Researcher: The target is a GNAT superfamily N-acetyltransferase from Simiduia, possibly just one domain of it: MVISKDFIVRSAILADVPELVPLFAAYRTFYQLTSDAAQLKAYLSARLSAEDSQIFVVQVGEQLVGFTQLYPAWCSLALERYYTLYDLYVTESYRRRGLAARLMAAATDWAGQQGADRLELATGVDNRDAQALYRAMGWQRDCAFLHFSLPLNS

The starting minibinder is: RPSIDAAIEFAEENLEGKDKEFALGLLRMIRDDAPDEEIARFYRERKGEVNEDLYFEIMDKFFDF

Predicted complex (target, then binder):
Amino acid sequence: MVISKDFIVRSAILADVPELVPLFAAYRTFYQLTSDAAQLKAYLSARLSAEDSQIFVVQVGEQLVGFTQLYPAWCSLALERYYTLYDLYVTESYRRRGLAARLMAAATDWAGQQGADRLELATGVDNRDAQALYRAMGWQRDCAFLHFSLPLNS
Amino acid sequence: RPSIDAAIEFAEENLEGKDKEFALGLLRMIRDDAPDEEIARFYRERKGEVNEDLYFEIMDKFFDF
């Protein structure tokens, strides 16, 4: 089986924001959220301009068909940055071609080049397919800690 | 649900050489619920010797994520 040779995975730049907006909106719709295009544009532009995130895109020809977004944090014990792979999305018609895994691989290579302590992600406890993929790509489950959240808005 | 057994069968029938050994090694360890550290070490040590894209395509074909 050979993956299409026409696609390119690369870092996003500000000029990509107009095409990222509909992808980000589709990603948010998957989570049953409505989106305002101007609000999404402002959000993505701010993240890229401030370098508050790192975004990788996959394109076929000149069309963007997927993305992943990493958010930075600090590890006080390692005295180094780490990154959360927070968003991962591929347009439905381009799924089943290994593109999500290639986006993750690009993010991993980039984080290593940055000297990051680690990457982290979270997935649903019942999402066995995603868990199998992450394990197969060298991710290890963290069974030592519980994750707690406190809602601050209602 | 994509089945791990179907992914193994596909790799057996469609890959060869080191690409085949890589995919089968990982898929069988996942099927057998090997320790995460063992799977990660196998992947890390061998990924540079193979065409990872073939493996990624198999994973995407048989697993939803």

How does it sit?

Modeller: Its fourth helix runs from target Met1 and Ile3 past the Arg96–Gly98 loop to the helical surface around Leu133 and Ala136. Binder Asp33 and Asp36 pair with target Arg135 and Arg141. All structures and outcomes here are computed and await experimental confirmation.

Researcher: Binder Pro2 has no steady contact, while Phe63 rests against target Asp129 and Ala132. If we introduce P2G+F63L, should we expect improvement?

Modeller: No, expect a decline, with no reliable pose. Glycine may loosen the terminus and leucine covers less surface, but their effects cannot be separated.

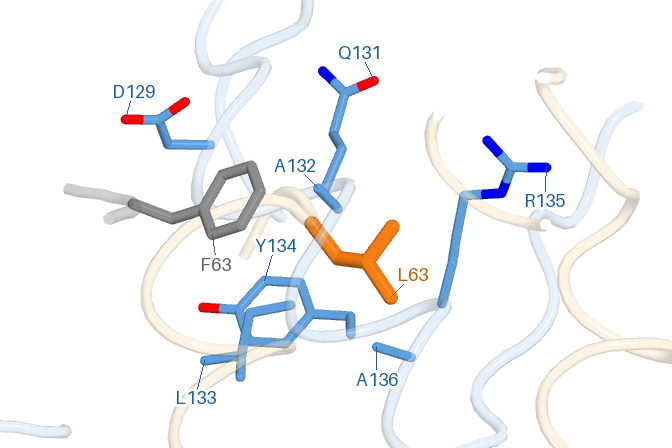
F63L overlaid on the earlier pose near target Asp129 and Ala132, with old side chain gray, new orange and target blue. Dashes in these pictures mark polar contacts in a single prediction; the text goes by what most predictions agree on, which may be fewer bonds.

Researcher: Lys61, on the binder's fourth helix, grazes target Arg96. What does K61V do to binding?

Modeller: Predicted binding becomes stronger. Val61 hydrogen-bonds to Arg96 through its backbone, and removing a positive charge beside that arginine probably helps. This candidate becomes the parent sequence.

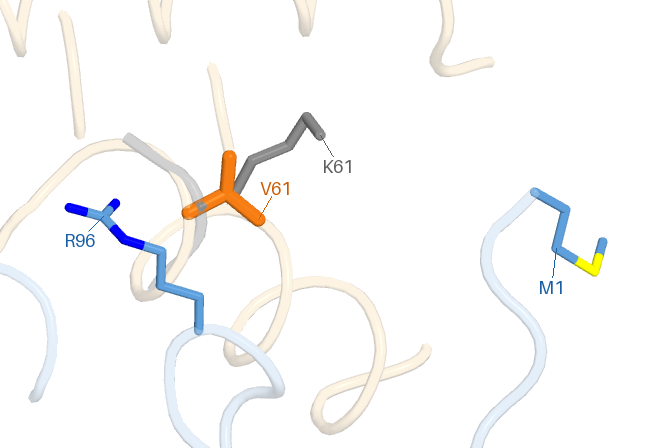
K61V with target Met1 and Arg96.

Researcher: Binder Leu26 brushes target Ala136, Tyr43 lies against Met137 and Gly138, Met59 against Leu133 and Ala136, and Phe65 against Ala100, Ala130 and Leu133. Can L26I+Y43F+M59L+F65L out-bind the parent sequence?

Modeller: No, it is predicted to fall far short, and its placement is uncertain. These substitutions keep hydrophobic character, so shape or the lost tyrosine hydroxyl may matter.

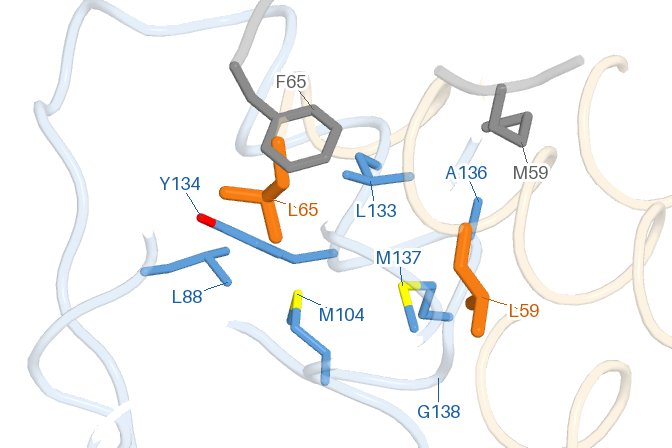
F65L and M59L overlaid on the earlier pose near target Leu88, Leu133 and Ala136.

Researcher: Binder Ser3 hydrogen-bonds to target Asp129, Asp53 pairs with Arg102, Asp60 bonds to the Arg96–Gly98 backbone, and Val61's backbone bonds to Arg96. Should we expect S3P+D53N+D60E+V61K to help?

Modeller: No, expect weaker binding and no dependable pose. Restoring Lys61 undoes a predicted gain and proline removes Ser3's hydroxyl, but no single substitution can be blamed.

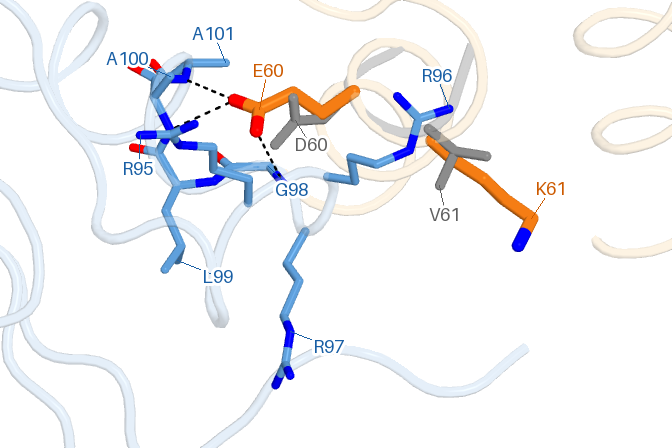
D60E and V61K beside target Arg95 through Ala101.

Researcher: On the binder's third helix, Ile39 touches target Arg135, and Tyr43 covers Met137 and Gly138. What follows from I39W+Y43S?

Modeller: Modelled binding becomes much weaker, with no settled arrangement. Tryptophan may crowd Arg135, while serine may leave Met137 uncovered.

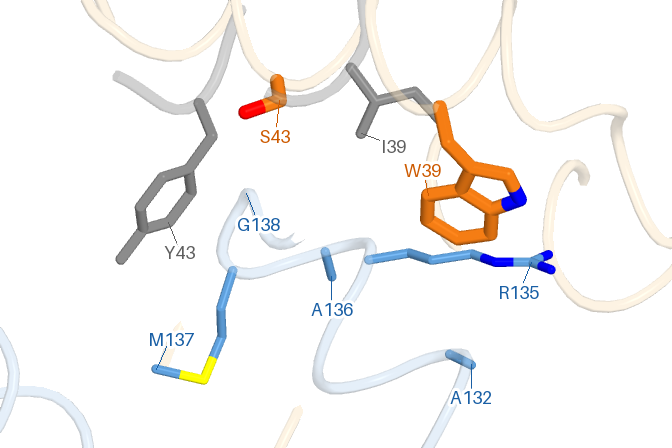
I39W and Y43S near target Arg135, Met137 and Gly138.

Researcher: Binder Asp36 forms salt bridges with target Arg135 and Arg141, touches Gln140 and hydrogen-bonds to Arg141's backbone. Can D36A beat the parent sequence?

Modeller: No, the prediction is far worse, and no convincing complex emerges. Alanine offers neither a charge nor a side-chain hydrogen-bond acceptor, suggesting that this carboxylate anchors the binder.

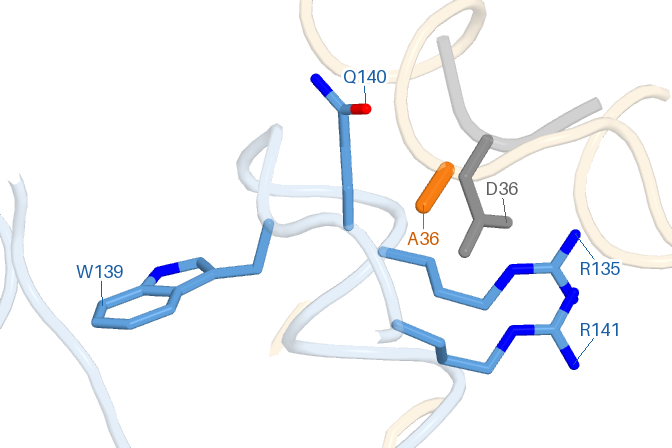
D36A overlaid on the earlier pose near target Arg135, Gln140 and Arg141.

Researcher: Binder Ser3 bonds to target Asp129, and Asp60 to the Arg96–Gly98 backbone. Would we expect improvement from S3E+D60H?

Modeller: No, expect a steep decline without a trustworthy pose. Glu3 could repel Asp129, and histidine is probably a poor replacement for a carboxylate facing backbone NH groups. Either could be responsible.

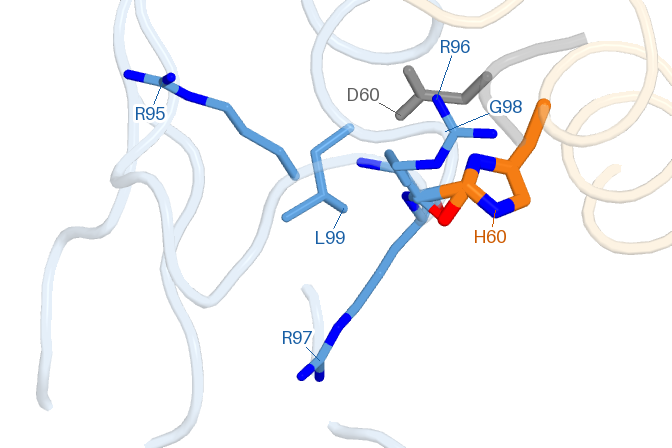
D60H beside target Arg95 through Leu99.

Researcher: Binder Phe56, in the fourth helix, contacts target Ala101, Arg102 and Met137. How does F56L affect binding?

Modeller: Predicted binding is essentially unchanged. Leu56 keeps only Met137, while binder Asp60 shifts its backbone bonding toward target Leu99. A smaller hydrophobic side chain seems adequate, though the parent sequence retains phenylalanine.

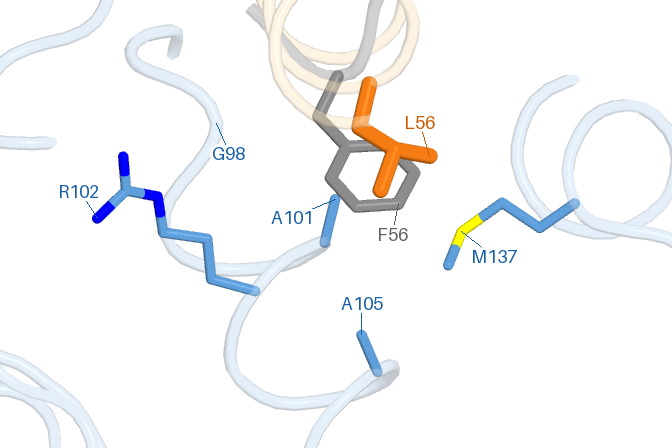
F56L near target Ala101, Arg102 and Met137.

Researcher: Binder Tyr43 sits against target Met137 and Gly138. Can Y43W outdo the parent sequence?

Modeller: No, it is predicted to fall short, with its docking unresolved. The larger ring may fit poorly here. Since candidates carrying phenylalanine or serine also decline, albeit with other substitutions, tyrosine looks the safest choice.

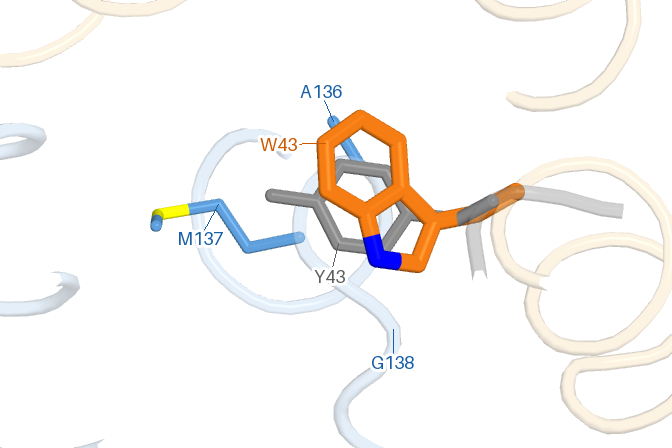
Y43W beside target Ala136, Met137 and Gly138.

Researcher: Back to binder Asp36, paired with target Arg135 and Arg141. Should we expect D36E to improve things?

Modeller: No, expect no meaningful change. Glu36 keeps the Arg135 salt bridge and the bond to Arg141's backbone, although binder Asp33 loses its salt bridges. Considering the alanine result, the acid seems to matter more than its length. Asp36 stays.

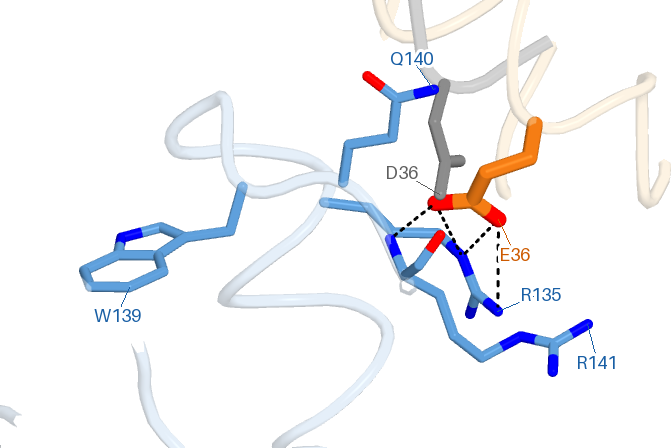
D36E with target Arg135, Gln140 and Arg141.

Researcher: Binder Lys47 has no steady contact, while Asp60 bonds to the target's Arg96–Gly98 backbone. What consequence does K47R+D60E have?

Modeller: Predicted binding becomes much stronger, and this is the new parent sequence. Arg47 makes no steady contact either. Glu60 hydrogen-bonds to the backbone of target Gly98, Leu99, Ala100 and Ala101, where a helix begins. Exposed NH groups at a helix start suit a carboxylate, and glutamate's extra reach plausibly explains the gain. However, D60E is not tested alone, and it does not rescue the earlier candidate containing Pro3 and Lys61.

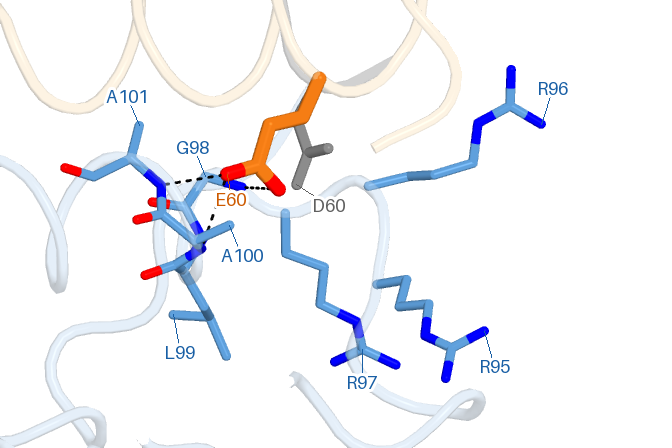
D60E beside target Gly98, Leu99, Ala100 and Ala101.

Researcher: Binder Asp53 pairs with target Arg102, and Phe63 contacts Asp129 and Ala132. Can D53S+F63L out-bind the parent sequence?

Modeller: No, modelled binding is weaker. Ser53 only grazes Arg102, and Leu63 keeps just Ala132. Both candidates carrying F63L decline, hinting that the ring is useful, though neither isolates it.

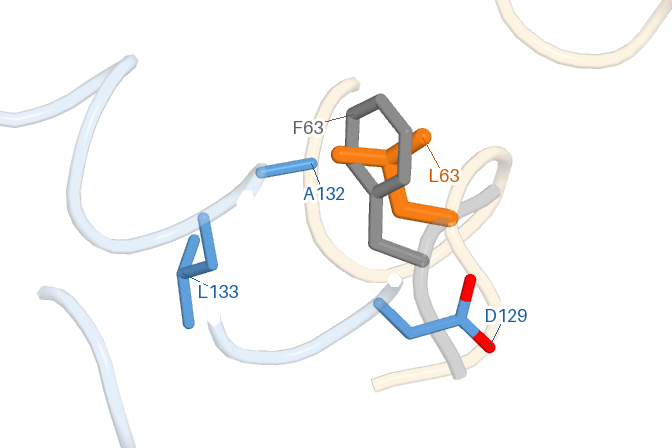
F63L near target Asp129, Ala132 and Leu133.

Researcher: In the binder's fourth helix, Leu54 touches target Met1, and Glu57 touches Met1 and Arg97. Should we expect a gain from L54F+E57D?

Modeller: No, expect a large decline. Phe54 finds no steady contact, while Asp57 moves to target Ile3 and forms a salt bridge with Arg102. The shorter acid may disturb how this helix sits, so a new salt bridge is no guarantee of improvement.

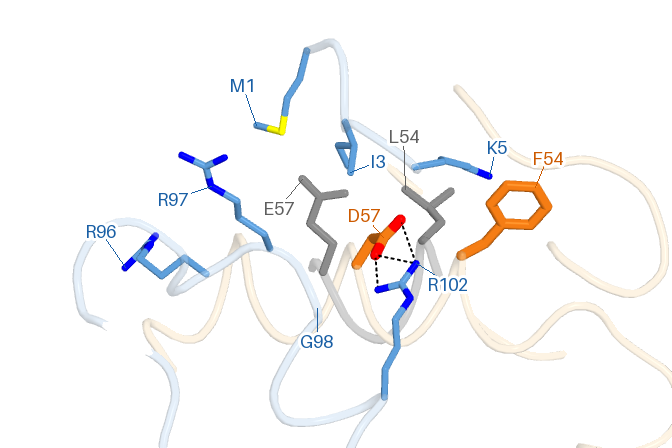
E57D and L54F near target Met1, Ile3, Arg97 and Arg102.

Researcher: Binder Ala34's backbone bonds to target Arg135, Glu37 and Arg44 skim Gln140, and Phe65 nestles against Ala130, Leu133 and Tyr134. What does A34V+E37I+R44L+F65Y do?

Modeller: Predicted binding weakens sharply, and the model cannot place the binder confidently. Tyrosine's hydroxyl may be unwelcome in that hydrophobic spot, but the other substitutions, which add greasy surface, could also be responsible.

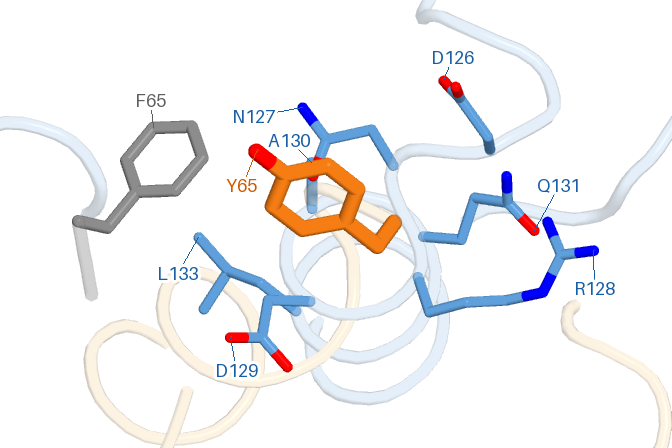
F65Y overlaid on the earlier pose near target Asp129, Ala130 and Leu133.

Researcher: Asp33, in a binder loop, pairs with target Arg135 and Arg141. Can D33E surpass the parent sequence?

Modeller: No, they tie in the predictions. Glu33 keeps both salt bridges, probably because flexible arginines accommodate either length. Asp33 is retained.

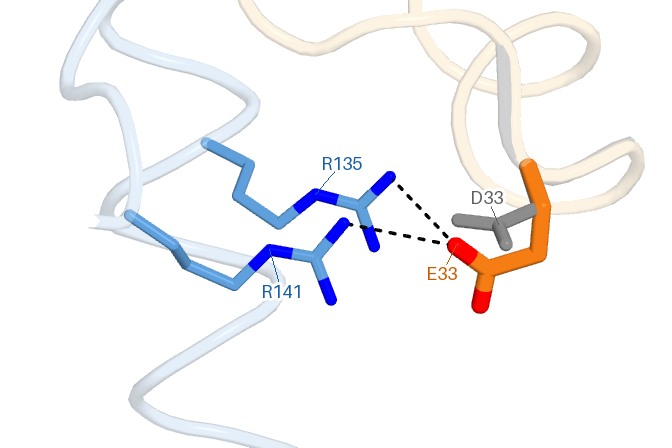
D33E with target Arg135 and Arg141.

Researcher: The binder's terminal Phe65 contacts target Ala130, Leu133 and Tyr134. Is F65M expected to help?

Modeller: No, expect little change. Met65 holds Ala130 and Leu133 but loses Tyr134. A flexible hydrophobic chain can apparently replace the ring, though Phe65 stays.

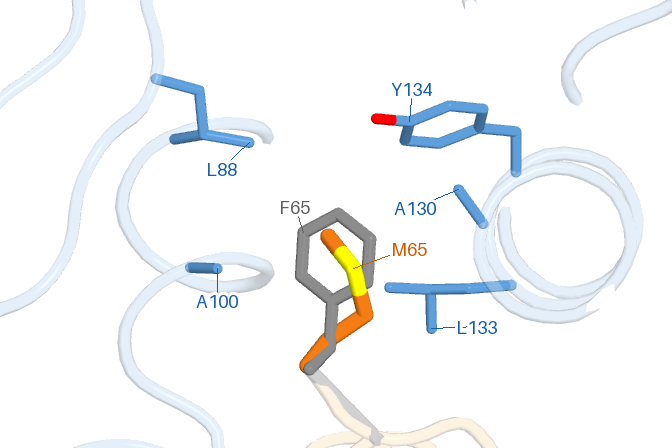
F65M near target Ala130, Leu133 and Tyr134.

Researcher: Binder Phe10 and Leu54 touch target Met1, Ala34's backbone bonds to Arg135, and Asp53 pairs with Arg102. How does F10E+A34S+D53N+L54F change binding?

Modeller: Computed binding becomes stronger, making this the parent sequence. Phe54 covers target Met1 and Ile3, Glu10 has no steady contact, Ser34 grazes Arg135, and Asn53 grazes Ala105. The Arg102 salt bridge is evidently dispensable here. Phe54's hydrophobic packing may help, but L54F and D53N each appear in an earlier declining candidate, so any benefit likely depends on context.

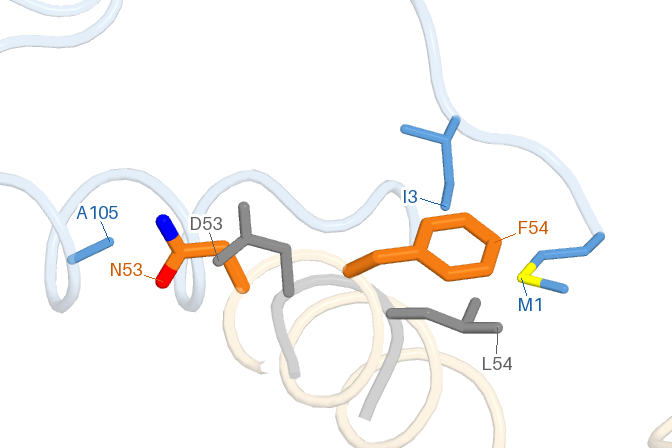
L54F and D53N near target Met1, Ile3 and Ala105, with the old binder overlaid on the new pose.

Researcher: Binder Ile4 barely reaches target Ala132, while Ile30, in the second helix, contacts Ala132, Arg135 and Ala136. Can I4L+I30V beat the parent sequence?

Modeller: No, it is predicted to fall far short. Leu4 has no steady contact, Val30 keeps the same partners, and binder Ser3 loses its backbone bond to target Asp129. These contacts do not explain so large a drop. Altered packing within the binder might.

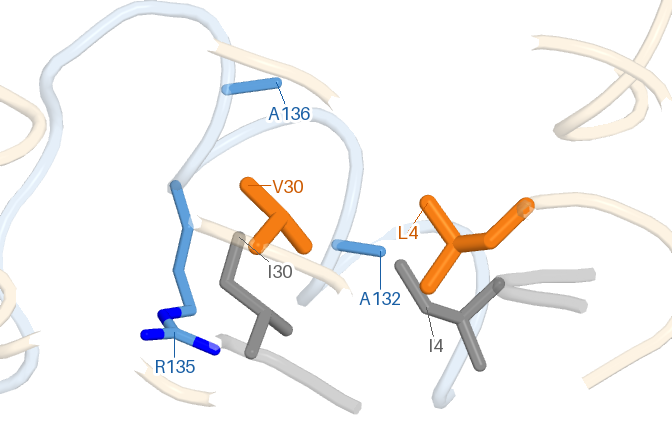
I30V and I4L near target Ala132, Arg135 and Ala136.

Researcher: Binder Asp33 pairs with target Arg141, Asn53 brushes Ala105, Phe54 covers Met1 and Ile3, and Phe63 lies on Ala132, Leu133 and Ala136. Should we expect D33Q+N53S+F54S+F63N to improve the binder?

Modeller: No, expect a large decline and a shifted pose. Gln33, Ser53 and Ser54 make no steady contacts, while Asn63 hydrogen-bonds to target Arg96 and Asp129. Those bonds probably cannot repay the lost aromatic packing and salt bridge.

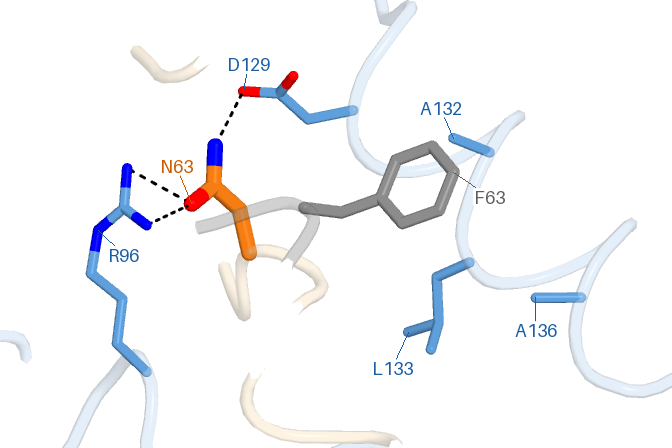
F63N near target Arg96, Asp129, Ala132, Leu133 and Ala136.

Researcher: Which design is best overall?

Modeller: The one carrying F10E+A34S+K47R+D53N+L54F+D60E+K61V, which has a confidently modelled interface and is predicted to bind far better than the start: RPSIDAAIEEAEENLEGKDKEFALGLLRMIRDDSPDEEIARFYRERRGEVNENFYFEIMEVFFDF

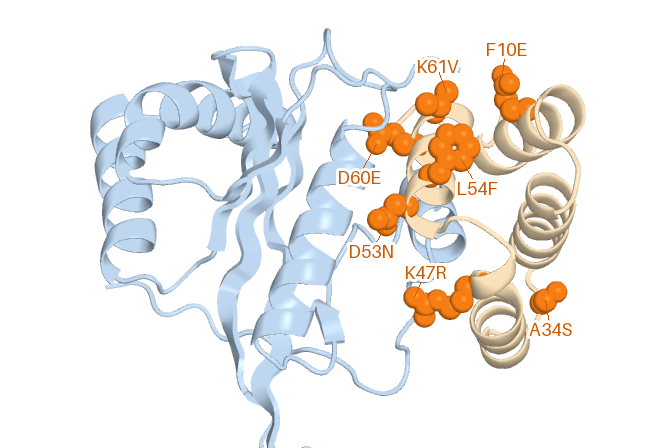
The final complex, with target pale blue, binder pale orange and side chains changed from the start as orange spheres.

Researcher: What does this target want from a binder?

Modeller: The predictions favor acids at two sites: binder Glu60 against the target's Gly98–Ala101 backbone, and aspartate or glutamate at binder positions 33 and 36, facing Arg135 and Arg141. Between them they favor hydrophobic packing, with binder Ile30 and Phe63 over target Ala132 and Ala136, Tyr43 and either phenylalanine or leucine at 56 against Met137, and phenylalanine or methionine at 65 against Leu133. At the edges, the best design has Ser3 bonding to target Asp129, and Phe54 and Glu57 against Ile3.

They disfavor removing the acid at binder position 36, enlarging Tyr43, and keeping lysine at 61 beside target Arg96. More tentatively, because the evidence comes from combined substitutions, they disfavor shrinking Ile30, Glu57 or Phe63, placing histidine at 60, and trading aromatic packing for small polar side chains.